User: A tryptophan sits on one helix of my target, a Core-binding (CB) domain-containing protein from Candidatus Bathyarchaeota archaeon. What does a nanobody need to fit the surface around it?

Target sequence: MGIYDYEERLRWYRRIIKHLRNSGLALRFLDHLAVLGLSVARISKYASHLPALLRVIDFDLADATREYVERVVAWINSQPYKEWTKHDKKLVLRKLIQYAKYGSCEKRG

Starting nanobody: QLQLVESGGGLVQAGGSMRLSCAASRNISPAEMGWHRQAPGKQRELVAKISFGTPEYADSVKGRFTISRDNTKNTVYLQMNSLKVEDTAVYYCAATSIRRGETYWGQGTQVTVSS

Co-folded model of the target and the binder:
Amino acid sequence: MGIYDYEERLRWYRRIIKHLRNSGLALRFLDHLAVLGLSVARISKYASHLPALLRVIDFDLADATREYVERVVAWINSQPYKEWTKHDKKLVLRKLIQYAKYGSCEKRG
Amino acid sequence: QLQLVESGGGLVQAGGSMRLSCAASRNISPAEMGWHRQAPGKQRELVAKISFGTPEYADSVKGRFTISRDNTKNTVYLQMNSLKVEDTAVYYCAATSIRRGETYWGQGTQVTVSS
């Protein structure tokens, strides 16, 4: 009965994220998505991509530059991910950067 | 500055095992660490890399080699089993920094597999 328990998966990802660089901002980003009205399933999907991104991002998100973001995108493209996974990670990255810079992000891609 | 310190390597008979280690400098946790190798007359090729628990392997080493990373020591390991003469190469540790836009390389360690 827990195969698609998105609340449990989200709690799991939040525990992982808690111990990574930029964790405070990333956890607030996930809370912001709930304020925007995204479902727990969609928020869990975003959270599933954050650990890989936060481990790669060796800079403070508030200090992100176009160059740094382009290098993260290049890293995503170089991974043995399926194309949908690459797309989703780039979407999450973009919204995370928007949130880090402006305190909000667009609900839609 | 990120520095990579390698250990392991040497001579081993075919069918044998060997473990390579590589520690990154204490100040930076690299986004990705891994191993490449270069046999005489060949281009350097990826052997294995690991970011965050999802390793990637070259087809020629799948099932025989295992990469692992100890984040508490900022160290990556390559366990090489069922070694073949074709595995003879200089093995290089690599680490990638996004902020600096650079890949850092170790000095390399020779692995020689004799028949």
């Amino acid at each position: 009965m827990g195969i698609y328990d998105y609340e449990e998966r989200l709690r799991w990802y939040r525990r992982i994220i808690k111990h990574l660089r930029n964790s405070g901002l990333a956890l607030r980003f996930l809370d912001h998505l709930a304020v925007l009205g995204l479902s727990v399933a969609r928020i869990s999907k975003y959270a599933s991509h954050l650990p890989a991104l936060l481990r790669v991002i060796d800079f403070d998100l508030a200090d992100a530059t176009r160059e740094y973001v382009e290098r993260v995108v290049a890293w995503i493209n170089s991974q043995p991910y399926k194309e949908w996974t690459k797309h989703d990670k780039k979407l999450v990255l973009r919204k995370l950067i928007q949130y880090a810079k402006y305190g909000s992000c667009e609900k839609r891609g | 500055q990120l520095q990579l310190v390698e250990s392991g390597g040497g001579l081993v008979q075919a069918g044998g095992s060997m473990r390579l280690s590589c520690a990154a400098s204490r100040n930076i946790s690299p986004a990705e660490m891994g191993w490449h190798r270069q046999a005489p007359g060949k281009q350097r090729e990826l052997v294995a890399k690991i970011s965050f628990g999802t390793p990637e392997y070259a087809d020629s080493v799948k099932g025989r080699f295992t990469i692992s990373r100890d984040n508490t020591k900022n160290t990556v390991y390559l366990q090489m089993n069922s070694l073949k003469v074709e595995d003879t190469a200089v093995y290089y540790c690599a680490a990638t920094s996004i902020r600096r836009g650079e890949t850092y390389w170790g000095q390399g360690t020779q692995v020689t597999v004799s028949s």

Expert: That is the target's W75. The site also includes R55, V56, Y68, R71, V72 and S78 in helices, and R21, D58, F59, Q79, P80 and Y81 in loops. Numbering runs sequentially along each chain, with no antibody scheme. Every structure and effect on binding here comes from computation, not experiment. Each mutant is compared with the reference, the best design so far.

User: What does S51V do in the binder's CDR2?

Expert: It ranks worse, so the start remains the reference. Valine replaces a small hydroxyl side chain with a branched, nonpolar one, but neither design is placed reliably on the target, so contacts cannot explain the difference.

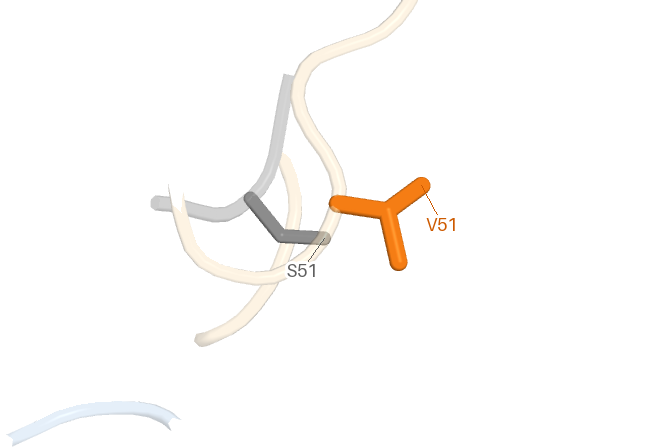
S51V, with the old binder laid onto the new pose, shows the old side chain in gray and the new in orange; target residues, blue in close-ups, are too distant to appear. Dashes in these pictures mark polar contacts in a single prediction; the description keeps to bonds found in a majority of the models.

User: And S97T, in CDR3?

Expert: This swap is predicted to improve binding and enters the reference. The complex now has a credible pose, with T97 just grazing the target's D58. So faint a contact explains little; threonine's branching may help shape the loop.

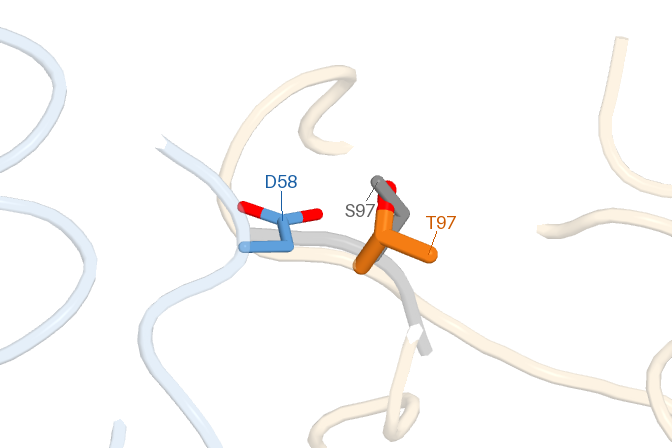
S97T is shown with the target's D58.

User: What about R100P, further along that loop?

Expert: It comes out behind in the prediction. The backbone of R100 hydrogen-bonds to the target's R71, whereas the mutant has no dependable pose. Proline restricts the backbone and lacks an amide hydrogen, either of which could disturb this stretch.

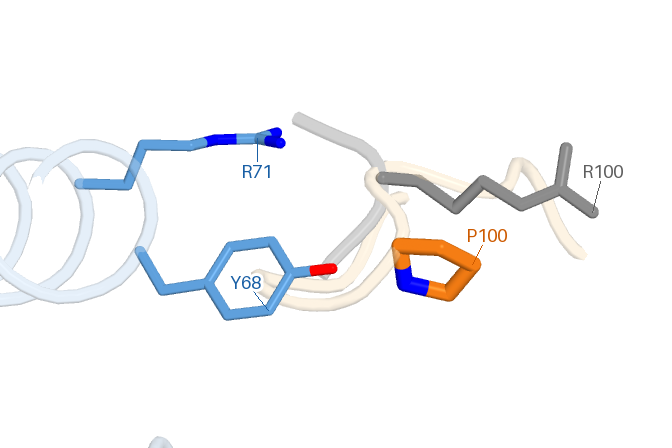
R100P appears with the target's Y68 and R71.

User: And R100S instead?

Expert: Serine outperforms arginine in silico and is kept. The backbone hydrogen bond to the target's R71 gives way to a light touch, so the contacts show no obvious gain. Removing a positive charge near that arginine may be what helps.

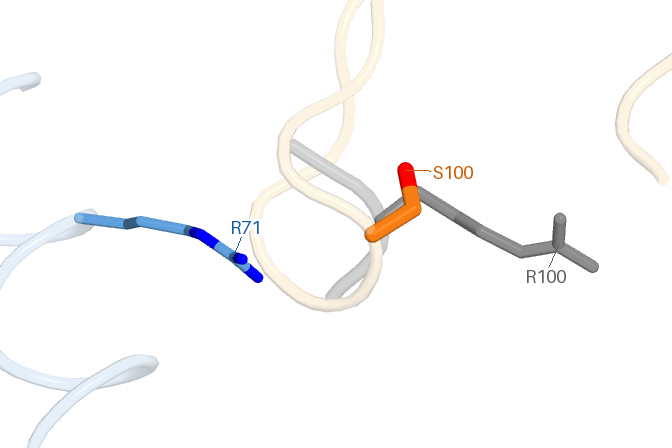
R100S is drawn beside the target's R71.

User: How does the neighbouring swap R99A fare?

Expert: It is expected to reduce affinity sharply. R99 rests against the target's D58 and Y68, and its backbone hydrogen-bonds to D58 and R71. With alanine, the placement becomes uncertain. The long side chain probably braces the loop, despite lying near the target's similarly charged R21.

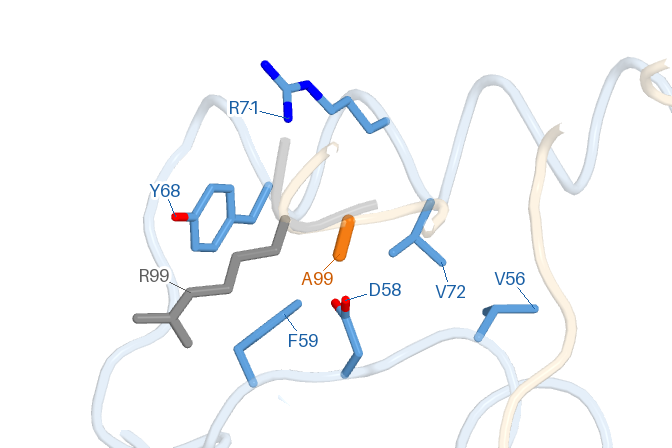
R99A is shown among the target's V56, D58, F59, Y68, R71 and V72.

User: Suppose A31V in CDR1 comes together with I98Y in CDR3.

Expert: The pair ranks far worse. In the reference, A31 makes a backbone hydrogen bond to the target's W75. I98 nestles among the target's V56, F59, Y68, R71 and V72, with backbone bonds to D58 and R71. The mutant finds no convincing fit. Either larger side chain might crowd the interface, but their effects cannot be separated here.

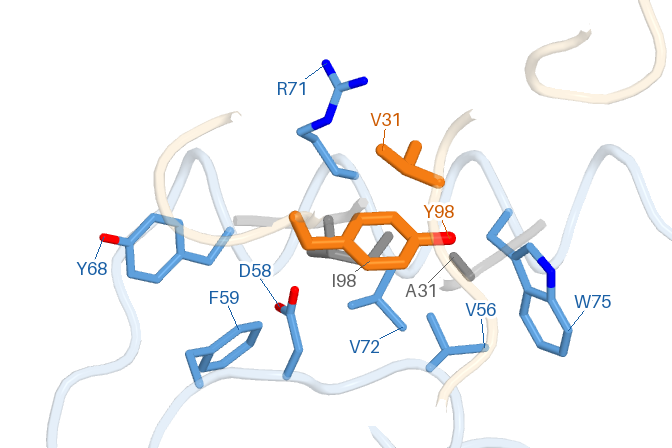
I98Y and A31V appear with target residues including V56, F59, Y68 and W75.

User: What happens with P55T and E56Q in CDR2?

Expert: Together they come out ahead in the prediction, and both carry forward. Binder position 55 makes no lasting contact either way, and Q56 brushes the target's S78 and P80 as glutamate does. Nearby, the binder's T54 gains a hydrogen bond to the target's Q79. A freer backbone or the lost charge might let the loop settle, though neither swap can take sole credit.

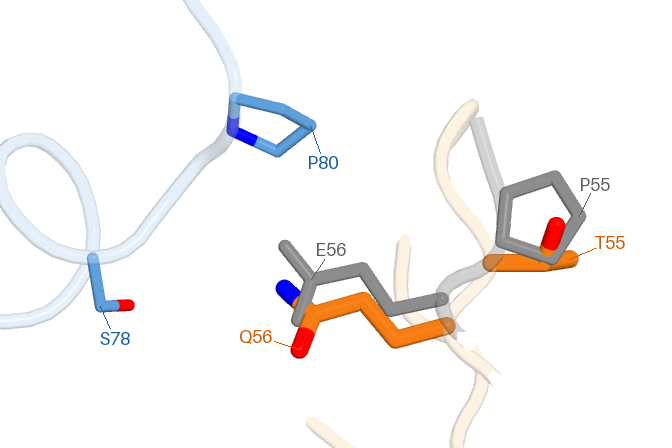
E56Q and P55T are shown with the target's S78 and P80.

User: Back in CDR3, what does R99P do?

Expert: It is predicted to impair binding severely. R99 has its earlier contacts, plus a hydrogen bond to the backbone of the target's D58, while proline leaves no reliable pose. Its ring probably disrupts both the side-chain packing and the backbone bonding.

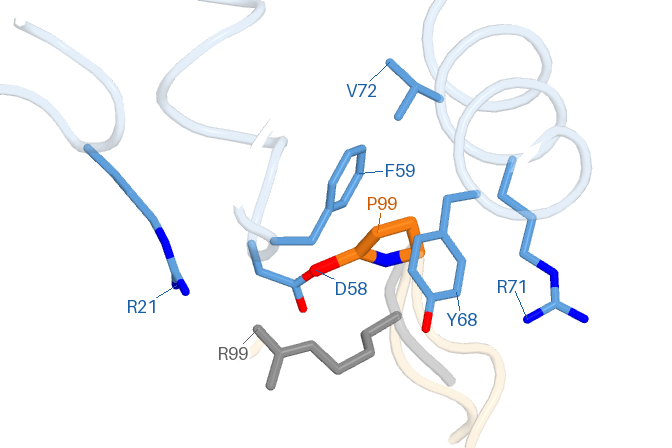
R99P is drawn with target residues including R21, D58, Y68 and R71.

User: And A31P combined with T54S?

Expert: This mutant underperforms in silico. A31 packs against the target's V56, whereas P31 only skims V56 and W75. S54 loses threonine's hydrogen bond to the target's Q79 and its packing against P80.

The binder also shifts. Its S29 gains packing and a backbone bond with the target's R55, its F52 leaves the target's R55 and V56 for A74, and its S51 loses a hydrogen bond to W75. Either swap could be responsible.

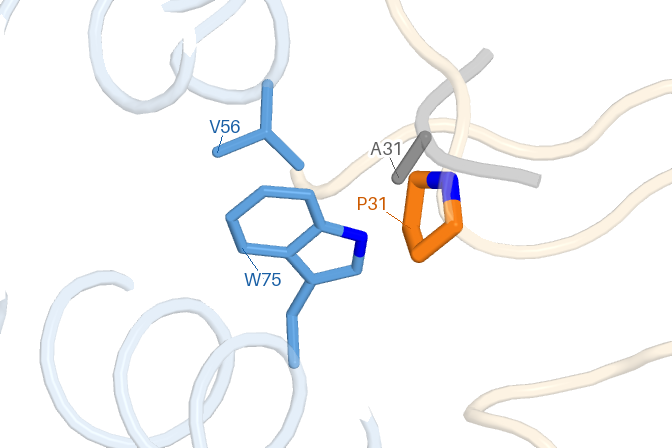
A31P appears beside the target's V56 and W75.

User: What does A31V do alone?

Expert: It ranks far worse. Valine leans on the target's W75 instead of V56, and the pose shifts. Again the binder's S29 engages the target's R55, and its S51 loses the bond to W75; its F52 moves from R55 and V56 onto W75. The extra bulk seems to displace the binder. This swap could account for the earlier result with I98Y, leaving tyrosine's own effect unknown.

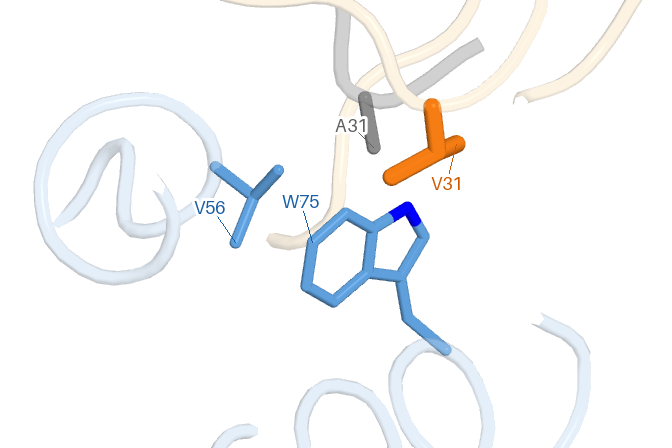
A31V is shown with the target's V56 and W75.

User: How about S51N in CDR2?

Expert: It comes out far behind in the prediction. S51 hydrogen-bonds to the target's W75, and with asparagine no trustworthy pose emerges. Asparagine can form hydrogen bonds too, so this result and the valine one suggest that small size matters here.

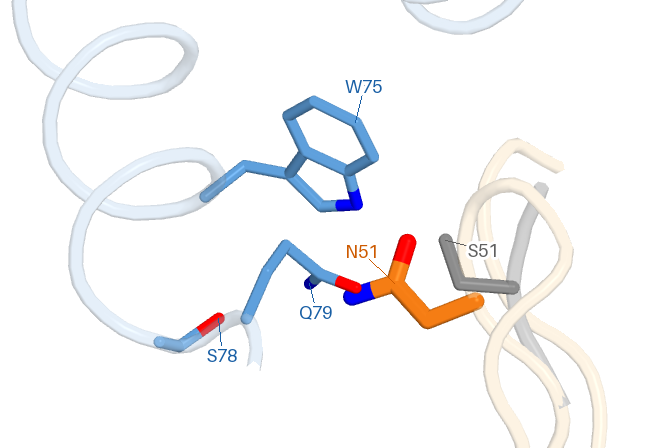
S51N, laid onto the reference pose, appears with the target's W75, S78 and Q79.

User: And T54L?

Expert: It ranks about the same, and the reference keeps threonine. Leucine gives up the hydrogen bond to the target's Q79 but packs against Y81 as well as P80. The added nonpolar contact plausibly offsets the lost bond.

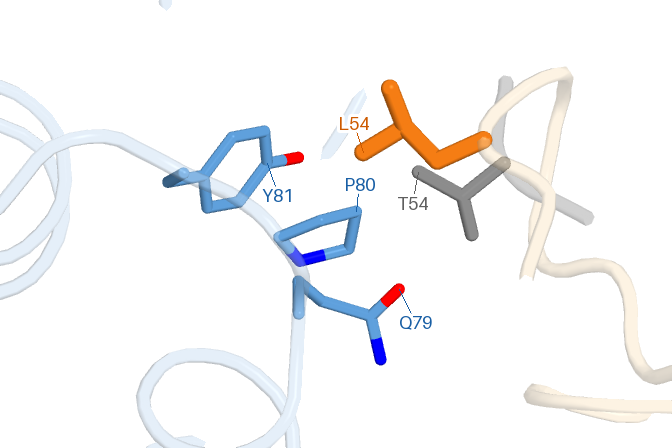
T54L is drawn with the target's Q79, P80 and Y81.

User: What does S100P do in CDR3?

Expert: It is expected to reduce affinity greatly. S100 only grazes the target's R71, yet proline leaves the pose unresolved. As with R100P, the likely cause is proline's constraint on the backbone.

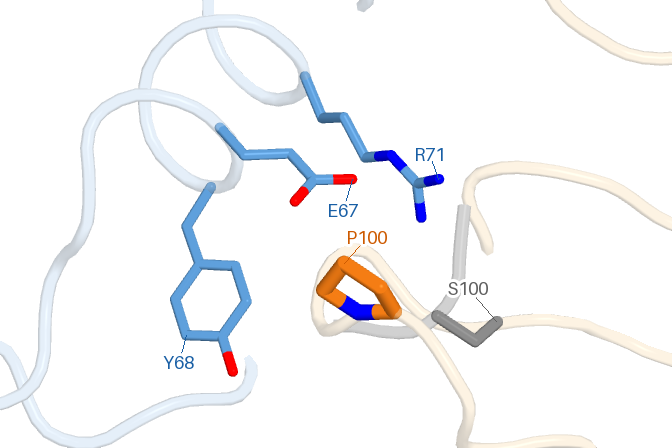
S100P is shown with the target's E67, Y68 and R71.

User: What if R99E reverses the charge next door?

Expert: The mutant underperforms by a wide margin in silico. Glutamate might seem suited to the target's nearby R21, but arginine's contacts with D58, Y68 and R71 give way to an uncertain pose. Repulsion from D58 may contribute, although the alanine and proline results suggest that losing arginine is costly in itself.

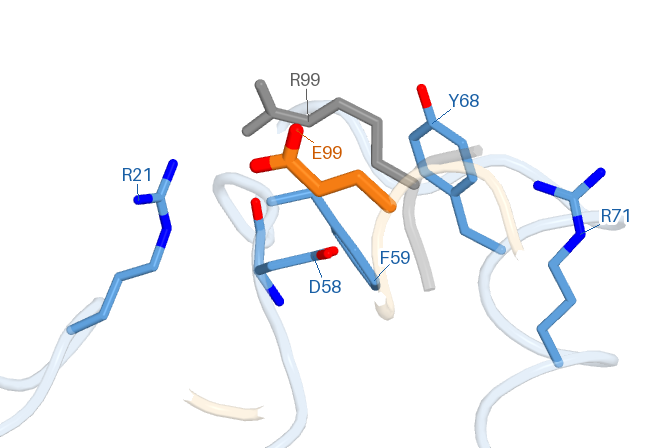
R99E, laid onto the reference pose, appears with the target's R21, D58, F59, Y68 and R71.

User: And F52S in CDR2 together with R99Y?

Expert: They are predicted to impair binding heavily. F52 lies against the target's R55 and V56, while S52 holds no steady contact. The binder adopts a different pose, with Y99 against the target's L10, L30, D31 and I43 and its backbone bonded to R14 and D31. Either loss could unseat the original arrangement, and the new contacts apparently do not compensate.

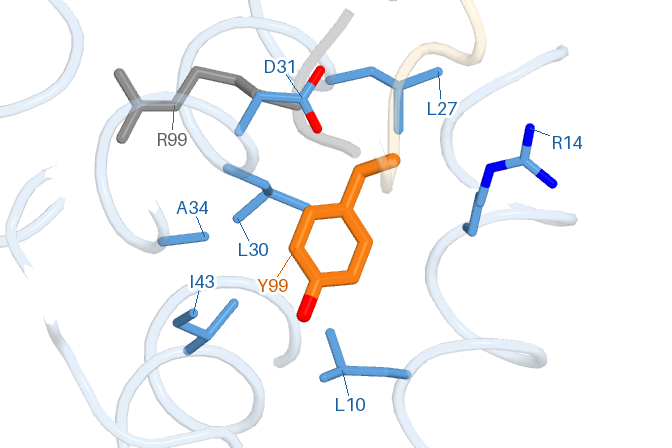
R99Y, with the old binder laid onto the new pose, is shown with target residues including L10, R14, L30, D31 and I43.

User: How does T96Y in CDR3 fare?

Expert: It is expected to enhance affinity and joins the reference. T96 has no persistent target contact, and Y96 only brushes the target's R71. Elsewhere, the binder's E32 gains packing against the target's W75 and a hydrogen bond to Q79, while its Q56 bonds to the backbone of the target's S78. Tyrosine may therefore act indirectly, by positioning neighbouring loops.

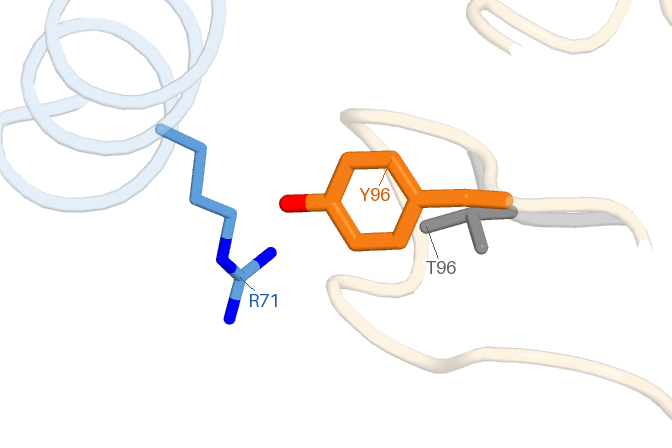
T96Y appears beside the target's R71.

User: What about E32R in CDR1?

Expert: It ranks far worse. Glutamate lies against the target's W75 and hydrogen-bonds to Q79, whereas the arginine mutant cannot be placed with confidence. Arginine is longer, positive and unable to accept that bond, any of which could spoil the fit.

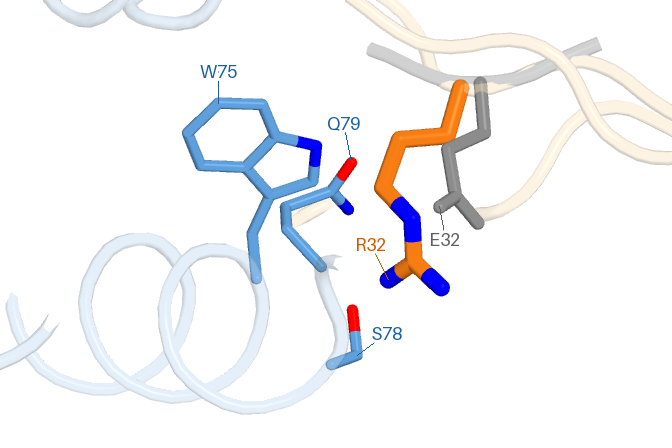
E32R, laid onto the reference pose, is drawn with the target's W75, S78 and Q79.

User: And E32D?

Expert: Predicted binding is essentially unchanged, so glutamate stays. The shorter D32 hydrogen-bonds to the target's W75 instead of Q79, while the binder's S51 switches from W75 to Q79. The binder's Q56 loses its bond to the target's S78 backbone. The exchange of partners seems to accommodate either acid.

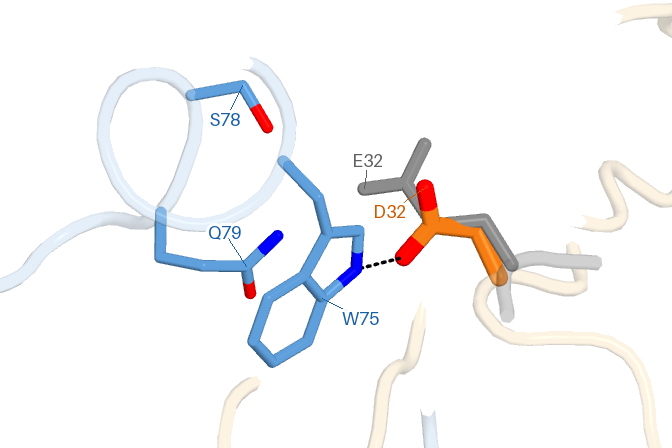
E32D is shown with the target's W75, S78 and Q79.

User: What does A31Y do?

Expert: It falls far behind in the prediction. A31 lightly touches the target's V56 and W75, and tyrosine leaves no well-defined pose. Together with the valine result, this suggests there is little room here.

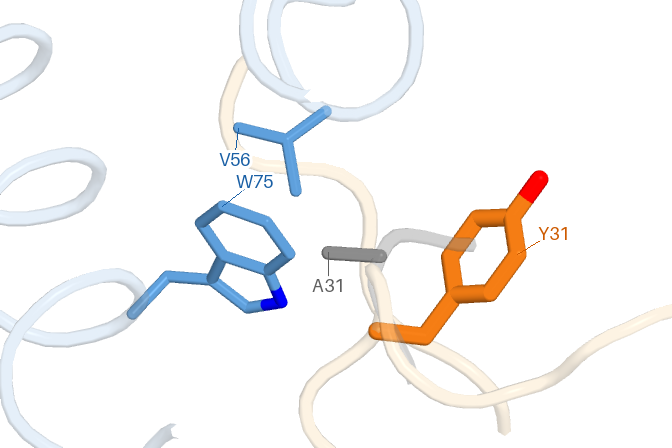
A31Y appears with the target's V56 and W75.

User: Which design ranks best overall?

Expert: The one carrying P55T, E56Q, T96Y, S97T and R100S. It ranks far better than the start, and its interface is predicted with confidence.

Its sequence: QLQLVESGGGLVQAGGSMRLSCAASRNISPAEMGWHRQAPGKQRELVAKISFGTTQYADSVKGRFTISRDNTKNTVYLQMNSLKVEDTAVYYCAAYTIRSGETYWGQGTQVTVSS

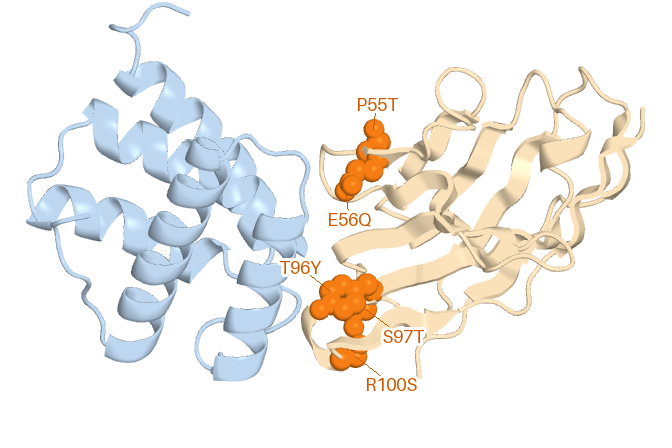
The whole final complex shows the target in pale blue and the binder in pale orange, with side chains that differ from the start as orange spheres.

User: So what does this target want from a binder?

Expert: The predictions favor a CDR3 that sets I98 among the target's V56, F59, Y68, R71 and V72, and R99 against D58 and Y68, with both backbones hydrogen-bonded to the target. Arginine at binder position 99 outranks every replacement tried, while the case for a branched hydrophobic residue at 98 rests on its contacts. Around them, tyrosine at 96, threonine at 97 and serine at 100 are preferred despite little direct contact.

Near the target's W75 and Q79, the predictions favor a binder with small alanine at 31, an acid at 32 and serine at 51. The binder's aromatic F52 covers the target's R55 and V56, and either threonine or leucine at 54 suits the target's P80 and Y81. The binder's T55 and Q56 are supported as a pair.

The swaps to avoid, by these predictions, are those that add bulk at binder positions 31 or 51, put arginine at 32, remove arginine from 99 or introduce proline at 100.